Fitting a nanobody to a CdiI immunity protein

A surface that mixes oily, aromatic and acidic side chains poses a chemical problem. Covering its nonpolar parts is favorable, but covering its polar groups strips away water whose hydrogen bonds must be replaced. The site studied here, formed by the helices and loops of a CdiI immunity protein domain-containing protein from Burkholderiaceae, offered such a mixture.

The target, possibly one domain of a larger protein: MHPNESALNSPSEKEAGLNSDNLPWIHSFETYVDFISYVLLSAPDDFPYEDFLRDDQQMNLDKAFDELRNGLVFVETRVKGAEILSRLKSLLDDSFLAYQEGNESTAAHLLQDFEAAVLRASR

The starting nanobody: QVKLEESGGGLVQAGGSLRLSCAASGRTSGISNMGWFRQTPGKERELVAAINGSGSSAHYADSVKGRFTISRDNAKSTVYLQMNSLKPEDTAVYYCAATDSSTRRAYWGPGTQVTVSS

Computed backbone of the complex, before any changes:
Amino acid sequence: MHPNESALNSPSEKEAGLNSDNLPWIHSFETYVDFISYVLLSAPDDFPYEDFLRDDQQMNLDKAFDELRNGLVFVETRVKGAEILSRLKSLLDDSFLAYQEGNESTAAHLLQDFEAAVLRASR
Amino acid sequence: QVKLEESGGGLVQAGGSLRLSCAASGRTSGISNMGWFRQTPGKERELVAAINGSGSSAHYADSVKGRFTISRDNAKSTVYLQMNSLKPEDTAVYYCAATDSSTRRAYWGPGTQVTVSS
């Protein structure tokens, strides 16, 4: 599904957003990097509430890190070596754990290290 | 579409203060969280401070806690960064960022240079 210059009135685009509340927002490397910043600005407890979404569709810390983990498919094509990918996964897991433990500064630093590693891999 | 524009950067001596502003224009009704990142030459961007949509919750990098204060004025769609006790290590381009809650994306300003001389 490509939401390009056409209007957002497409029934399939609207229905896909209602039925697939994970990956539709992340569809490229560039939107993945944008989402990392979205998480940095929102975690752990300040994810915006959306009136038009059901409660089970609202973004939260758990879902955000699921999205980050699942979105690694957009990074994998740019990574040269399984060790870099393994480090990326470890940074996400450690950041998530630190947020859950209330160590917000440590968690944000780890997520920033993750972002830096993602951006280096694109070079 | 949302446009972010930073102001208030410049040259300041160590120990001094600056106040950065970032005004949002365009479709600002969807803007929720806002924050500041900075980037020094040869390094990656780092989060400096973030503030939620209502302004009730703020977060800071450890390196700036106690020295920097983020705030917002929602009537003006503007976020501020008050930077006190500035150090040469604070020298960077400072970028404003904001989330759009409906798209789960972040928007970025073009950045403003802060230079702290020793």
């Amino acid at each position: 599904m490509h939401p390009n210059e056409s209007a957002l009135n497409s029934p399939s685009e609207k229905e896909a957003g209602l039925n697939s509340d994970n990956l539709p927002w992340i569809h490229s490397f560039e939107t993945y990097v944008d989402f990392i910043s979205y998480v940095l600005l929102s975690a752990p407890d300040d994810f915006p509430y959306e009136d038009f979404l059901r409660d089970d569709q609202q973004m939260n810390l758990d879902k955000a890190f699921d999205e980050l983990r699942n979105g690694l498919v957009f990074v994998e094509t740019r990574v040269k070596g399984a060790e870099i990918l393994s480090r990326l996964k470890s940074l996400l897991d450690d950041s998530f754990l630190a947020y859950q433990e209330g160590n917000e500064s440590t968690a944000a630093h780890l997520l920033q290290d993750f972002e830096a590693a993602v951006l280096r891999a694109s070079r | 579409q949302v446009k972010l524009e930073e102001s208030g950067g410049g040259l300041v001596q160590a120990g001094g203060s600056l106040r950065l502003s970032c005004a949002a224009s365009g479709r600002t009704s969807g803007i929720s969280n806002m924050g500041w990142f900075r980037q020094t030459p040869g390094k990656e961007r780092e989060l400096v401070a973030a503030i939620n949509g209502s302004g009730s919750s703020a977060h800071y990098a450890d390196s700036v806690k106690g020295r920097f204060t983020i705030s917002r004025d929602n009537a003006k769609s503007t976020v501020y960064l008050q930077m006190n006790s500035l150090k040469p290590e604070d020298t960077a381009v400072y970028y404003c960022a904001a989330t759009d809650s409906s798209t789960r994306r972040a928007y970025w300003g073009p950045g403003t240079q802060v230079t702290v001389s020793s």

Residues are numbered sequentially along each chain, without an antibody numbering scheme. All structures and outcomes were computed from models of the interface, and none was measured.

At the start, binder Asn33 in CDR1 hydrogen-bonded to target Ser42 and to the backbone of target Leu41 and Asp46. CDR2 also engaged that aspartate, while CDR3 reached target Trp25, Asp34, Tyr38 and Glu50. Framework residues made further contacts along the target's helices. A script chose the mutations, and each variant was built on and compared with the incumbent, the best design up to that point.

1. Once p.Asn33Ser and p.Ser101Asn were made, the binder was predicted to grip the target far more loosely than the starting design. Binder Ser33 kept the bond to the backbone of target Leu41 but lost those to Ser42 and Asp46. In CDR3, Asn101 touched target Glu50 without the serine's hydrogen bond, and binder Ser57 also let go of target Asp46. The thinner polar network plausibly explained the decline, although the two mutations could not be separated. The starting design stayed.

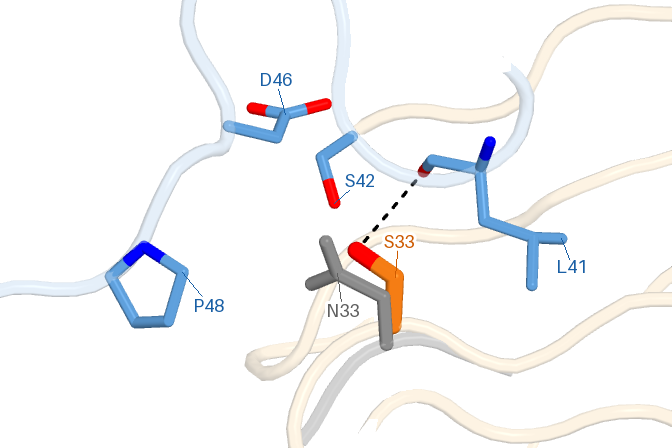
The p.Asn33Ser mutation near target Leu41, Ser42, Asp46 and Pro48, with the old side chain in gray, the new one in orange and target residues in blue. Dashes in these pictures mark polar contacts in a single prediction; the text counts only contacts that most of the models share.

2. With p.Ser102Asn and p.Arg104Ile in place in CDR3, predicted binding was stronger than for the incumbent. Binder Arg104 had lain against target Trp25, Tyr38 and Met59 and bonded to the backbone of Gln57. Isoleucine kept the two aromatic partners and added target Phe35 and Glu50, while binder Asn102 only grazed target Phe52, which the serine had rested on. A branched hydrocarbon may have suited this aromatic cluster, but neither mutation was tested alone. Both were carried forward.

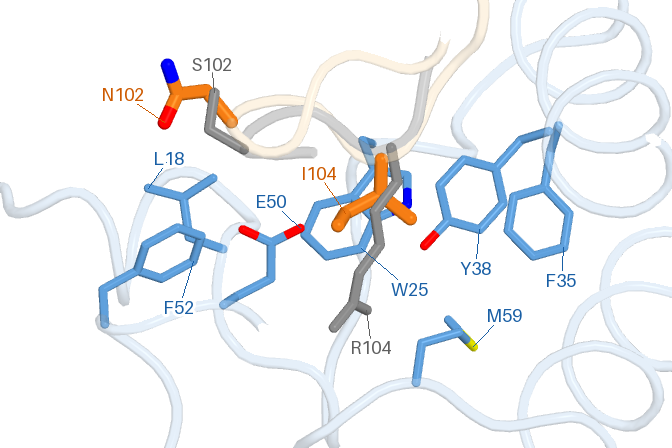
The p.Arg104Ile and p.Ser102Asn mutations with target Trp25, Phe35, Tyr38, Glu50 and Phe52.

3. With the incumbent as the baseline, p.Ala50Ile and p.Ser101Thr left predicted affinity about level. Binder Ile50 in CDR2 met target Leu41, as alanine had. Thr101 replaced a loosely engaged serine and formed a backbone-to-backbone hydrogen bond with target Asp51. However, binder Ser57 and His59 lost their bonds to target Asp46, and binder Asp100 came near the like charge of target Glu50. Gains and losses may have cancelled, and neither mutation was kept.

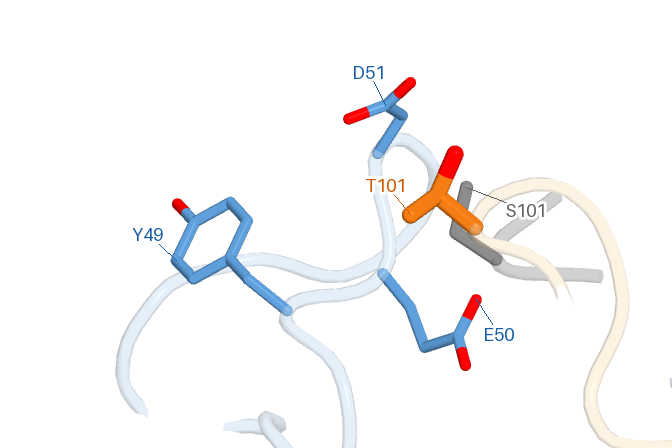
The p.Ser101Thr mutation beside target Tyr49, Glu50 and Asp51.

4. The variant carrying p.Thr99Gly and p.Ile104Val probably bound about as well as the incumbent, according to the model. Removing the threonine side chain from CDR3 nearly abolished its contact with target Tyr38 and Leu41. Binder Val104 still reached target Trp25, Phe35 and Tyr38, though not Glu50, and binder Asn33 and Ser101 picked up contacts with target Leu41 and Pro48, respectively. The threonine thus seemed to contribute little that could not be made up elsewhere. The incumbent stayed.

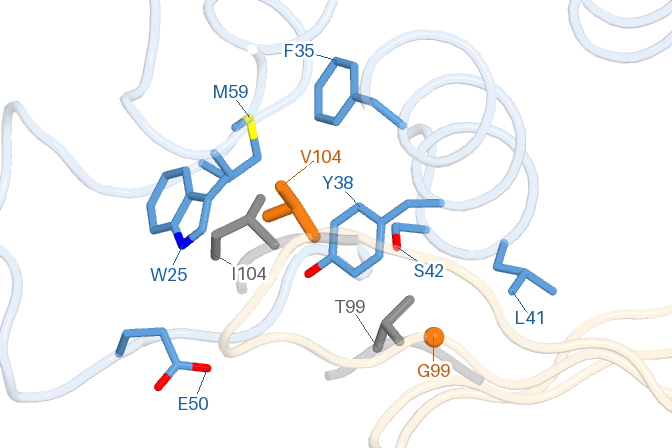
The p.Ile104Val and p.Thr99Gly mutations with target Trp25, Phe35, Tyr38 and Leu41.

5. After p.Asn33Val and p.Thr103Trp, the predicted affinity was much lower. Binder Val33 sat against target Leu41 and Asp46, but its side chain could make none of the asparagine's hydrogen bonds. In CDR3, Trp103 merely brushed target Trp25, like the threonine before it. The likelier cause was therefore position 33, where hydrocarbon now faced polar groups it could not satisfy. The variant was set aside.

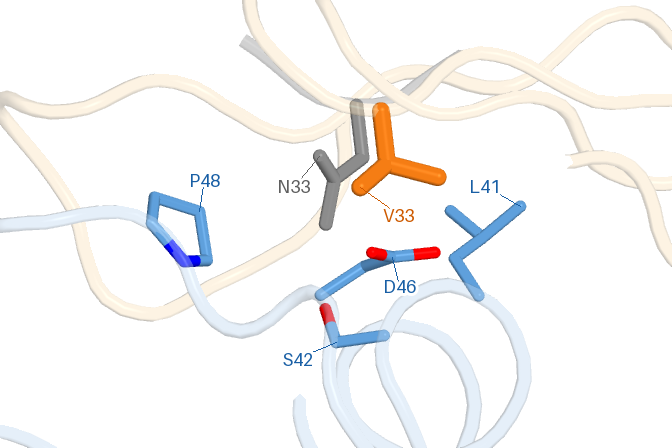
The p.Asn33Val mutation near target Leu41, Ser42 and Asp46.

6. When p.Asn33Asp and p.Ile104Arg were introduced, the computed verdict for binding was impairment. Binder Asp33 held on to target Ser42 but lost both backbone bonds, consistent with a carboxylate being unable to donate hydrogen bonds. Binder Arg104 kept the isoleucine's partners and added target Met59 and salt bridges to Glu50 and Glu67, while binder Arg105 left target Thr31. New salt bridges were thus no guarantee of a gain, perhaps because burying charges costs hydration. Neither mutation was kept.

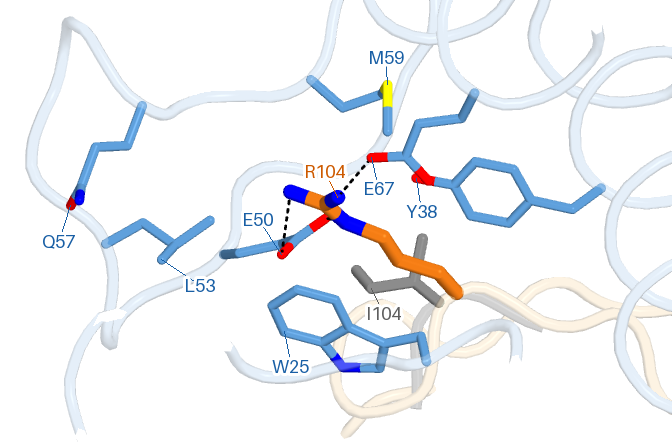
The p.Ile104Arg mutation among target Trp25, Tyr38, Glu50, Met59 and Glu67.

7. Once p.Asn33Leu and p.Ser57Leu were made, the modelled grip on the target was far looser than the incumbent's. Both original residues had hydrogen-bonded to target Asp46, Asn33 through the target's backbone and Ser57 from CDR2. The variant could not be placed reliably, so its new contacts were unknown. Stripping two polar partners from the same acidic loop was a reasonable but unconfirmed explanation. The incumbent remained.

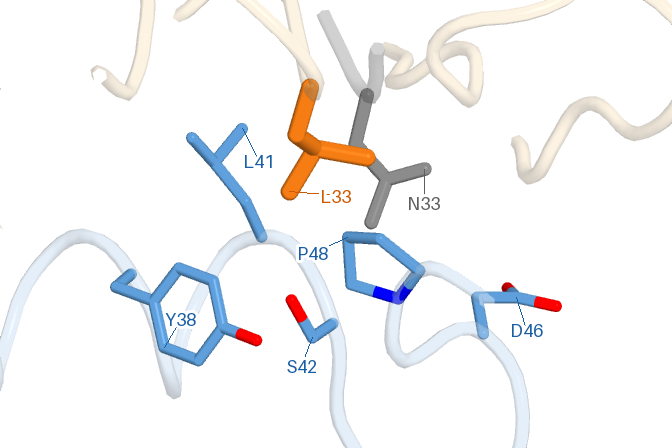
The p.Asn33Leu mutation with target Leu41, Ser42, Asp46 and Pro48.

8. With p.Thr99Tyr and p.Ser101Gly in place, predicted binding was far stronger than for the incumbent. Where threonine had touched target Tyr38 and Leu41, binder Tyr99 lay against Tyr38 and Pro48 and hydrogen-bonded to Trp25 and Glu50. A ring tipped with a hydroxyl can serve both aromatic and polar neighbors. Gly101 made almost no contact, so the tyrosine was the more likely contributor, though glycine may have helped the loop adjust. Binder Ile104 gave up target Phe35, Tyr38 and Glu50, and now lay by Pro24, Trp25 and Phe52. Both mutations entered the incumbent.

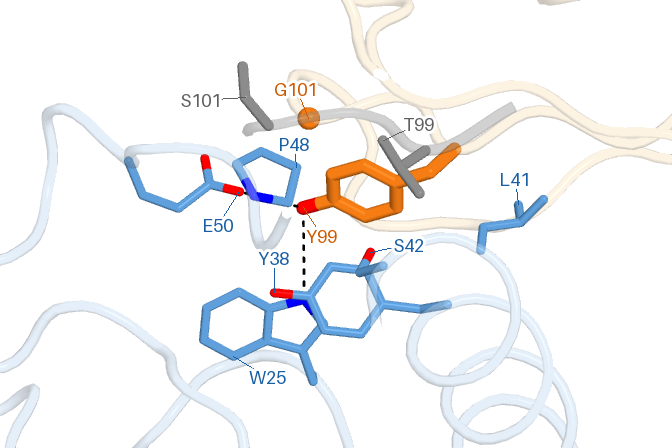
The p.Thr99Tyr and p.Ser101Gly mutations with target Trp25, Tyr38, Pro48 and Glu50.

9. Against this baseline, p.Met34Ile and p.Ile104Arg raised predicted affinity. Binder residue 34 in CDR1 hardly reached target Leu41 in either form. The restored Arg104 lay along target Leu23 and Trp25 and hydrogen-bonded to the Leu23 backbone, while binder Tyr99 gained contact with target Trp25 and Asp34. Arginine had accompanied a loss in variant 6, but with a different partner mutation and in a different location. Its value may have depended on the rearranged CDR3, although an indirect effect of Ile34 could not be excluded. Both were carried forward.

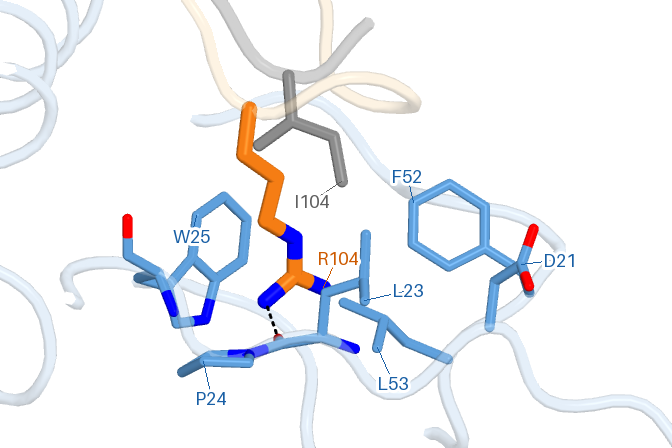
The p.Ile104Arg mutation beside target Leu23, Pro24, Trp25 and Phe52.

10. The p.Ser54Asp and p.Ala106Met variant was predicted to bind about equally, as far as could be told. Binder position 54 in CDR2 had no lasting contact before or after. In CDR3, Met106 kept the alanine's backbone bond to target Asp34 and extended to Ser37 and Leu41. Meanwhile, binder Asn33 lost its bond to the target Leu41 backbone and Tyr99 slipped off target Asp34. The longer side chain apparently traded contacts with no net benefit, and the incumbent stayed.

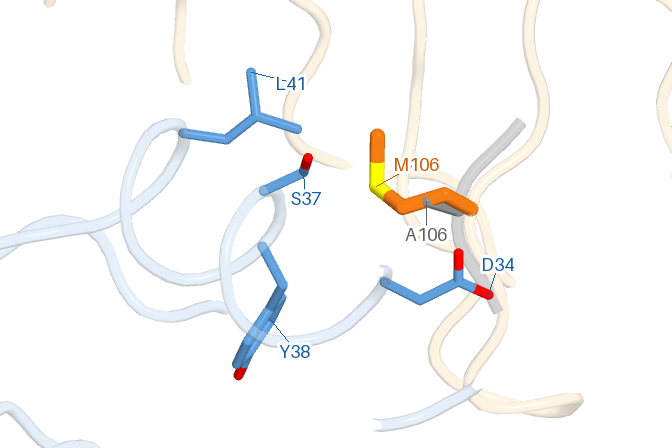
The p.Ala106Met mutation near target Asp34, Ser37, Tyr38 and Leu41.

11. After p.Ala50Gly and p.Ala98Phe, the computed affinity was essentially the same. Binder Gly50 lost the alanine's contact with target Leu41, and Phe98 in CDR3 remained as marginal to that leucine as Ala98 had been. Framework Glu44 gained a salt bridge to target Arg123, which may have offered some compensation. Neither mutated position appeared decisive, and the variant was not adopted.

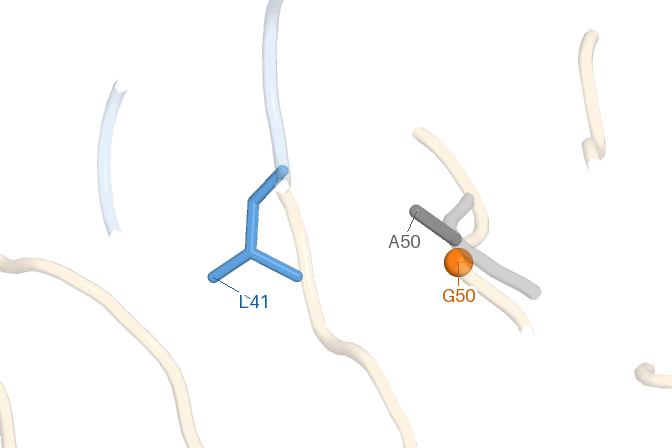
The p.Ala50Gly mutation next to target Leu41.

12. When p.Asn33Asp and p.Asn102Leu were introduced, the predicted verdict was no appreciable change. Binder Asp33 again lost both backbone bonds but retained target Ser42 and Pro48. Leu102 settled against target Phe52, which the asparagine had only skimmed, and this nonpolar contact may have offset a cost at position 33. Aspartate was also the only replacement there seen to preserve the Ser42 bond, which might explain why its variants fared less badly than those with serine, valine or leucine. The incumbent was retained.

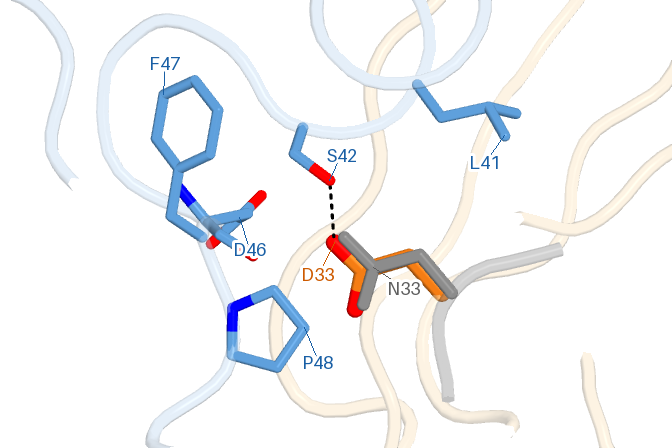
The p.Asn33Asp mutation with target Leu41, Ser42, Asp46 and Pro48.

13. Once p.Tyr99Arg and p.Gly101Asn were made, the binder was expected to hold the target more loosely than the incumbent did. Binder Arg99 still touched target Trp25 and Tyr38 but no longer Asp34. Asn101 added contact with target Pro48 and Glu50, and binder Arg104 gained a salt bridge to that glutamate. These additions did not prevent the decline, suggesting that a flexible charged chain fitted less well than a rigid ring, or that the loop needed its glycine. Both mutations were dropped.

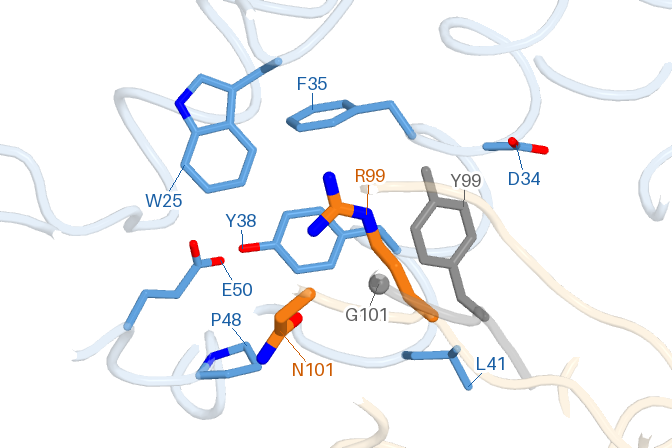
The p.Tyr99Arg and p.Gly101Asn mutations with target Trp25, Asp34, Tyr38, Pro48 and Glu50.

14. With p.Ala50Val and p.Asn52Ser in place in CDR2, modelled binding was about the same as for the incumbent. Binder Val50 preserved the contact with target Leu41, while the shorter Ser52 largely withdrew from target Asp46. Glycine, valine and isoleucine had now each appeared at position 50 in variants that held level, suggesting that side-chain size mattered little there. The incumbent stayed.

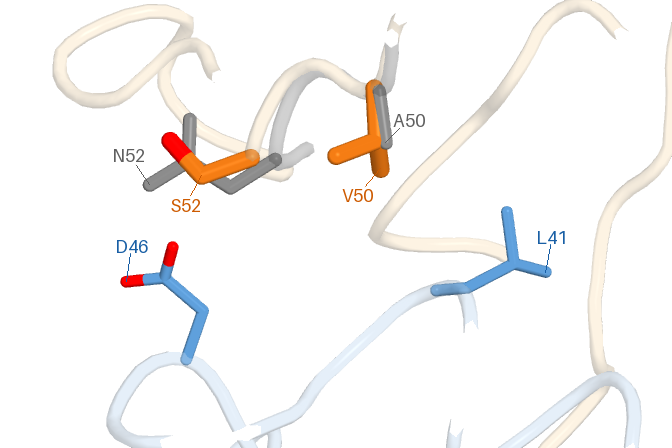
The p.Ala50Val and p.Asn52Ser mutations beside target Leu41 and Asp46.

15. Relative to the incumbent, p.Ser57Thr and p.Tyr99Asn lowered predicted affinity sharply. Binder Thr57 touched target Asp46 without the serine's hydrogen bond, although binder Asn52 gained one to that residue. Asn99 bonded to target Ser42 and the Tyr38 backbone and touched Leu41, but abandoned Trp25 and Asp34. The new polar bonds seemed a poor substitute for the ring's reach, though the change at position 57 may have shared the blame. The variant was discarded.

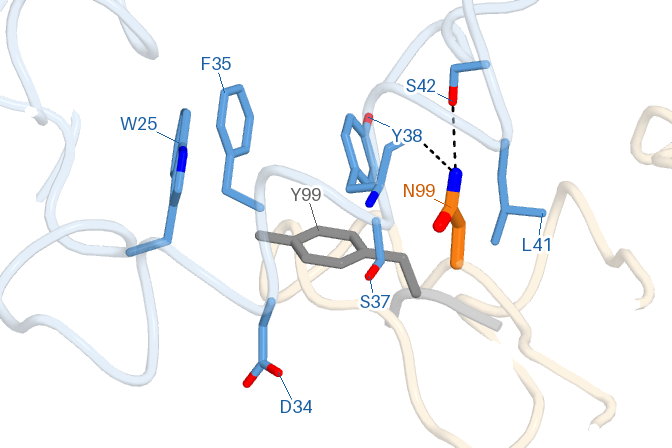
The p.Tyr99Asn mutation among target Trp25, Asp34, Tyr38, Leu41 and Ser42.

16. The p.Tyr99Arg and p.Arg105His variant probably bound far worse, by prediction. Binder Arg99 again kept target Trp25 and Tyr38 while losing Asp34. In CDR3, Arg105 had rested on target Thr31 and formed a salt bridge with Asp34, whereas the shorter, mostly neutral histidine scarcely reached the aspartate. The fall was steeper than in variant 13, which also carried Arg99, pointing to a role for the salt bridge, although the two also differed at position 101. The incumbent stood.

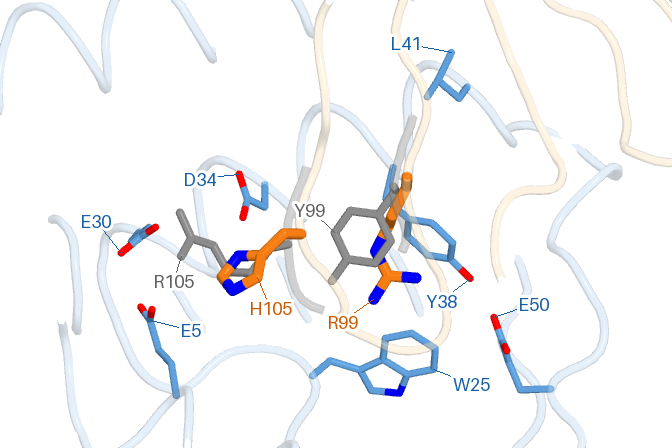
The p.Tyr99Arg and p.Arg105His mutations with target Trp25, Glu30, Asp34 and Tyr38.

The best design overall was variant 9, which had a confidently modelled interface and was predicted to bind far better than the start. It carried p.Met34Ile, p.Thr99Tyr, p.Ser101Gly and p.Ser102Asn, with position 104 back at its original arginine.

Its sequence: QVKLEESGGGLVQAGGSLRLSCAASGRTSGISNIGWFRQTPGKERELVAAINGSGSSAHYADSVKGRFTISRDNAKSTVYLQMNSLKPEDTAVYYCAAYDGNTRRAYWGPGTQVTVSS

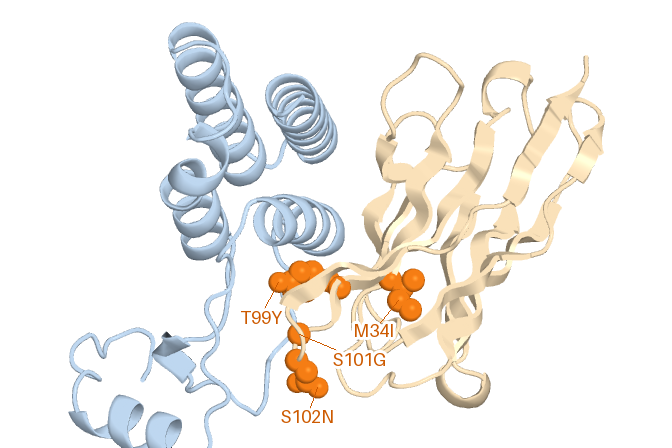
The whole final complex, with the target in pale blue, the binder in pale orange and side chains that differ from the start as orange spheres.

For this target, the predictions favored a tyrosine at binder position 99, spanning target Trp25, Asp34 and Tyr38, with a long cationic Arg105 paired to that same aspartate. They favored a small polar residue at binder position 33, preferably asparagine, to bond with target Ser42 and the nearby backbone, supported by Ser57 and His59 bonding to target Asp46. The preference at binder position 104 appeared to depend on context: isoleucine or valine among the target's aromatics, but arginine along target Leu23 and Trp25 once Tyr99 and Gly101 were present. Binder position 50 tolerated several sizes. The predictions argued against serine or a hydrocarbon side chain at 33, against exchanging Tyr99 for arginine or asparagine, and against giving up the charge at 105. Since every mutation was tested with a partner, these preferences remained inferences.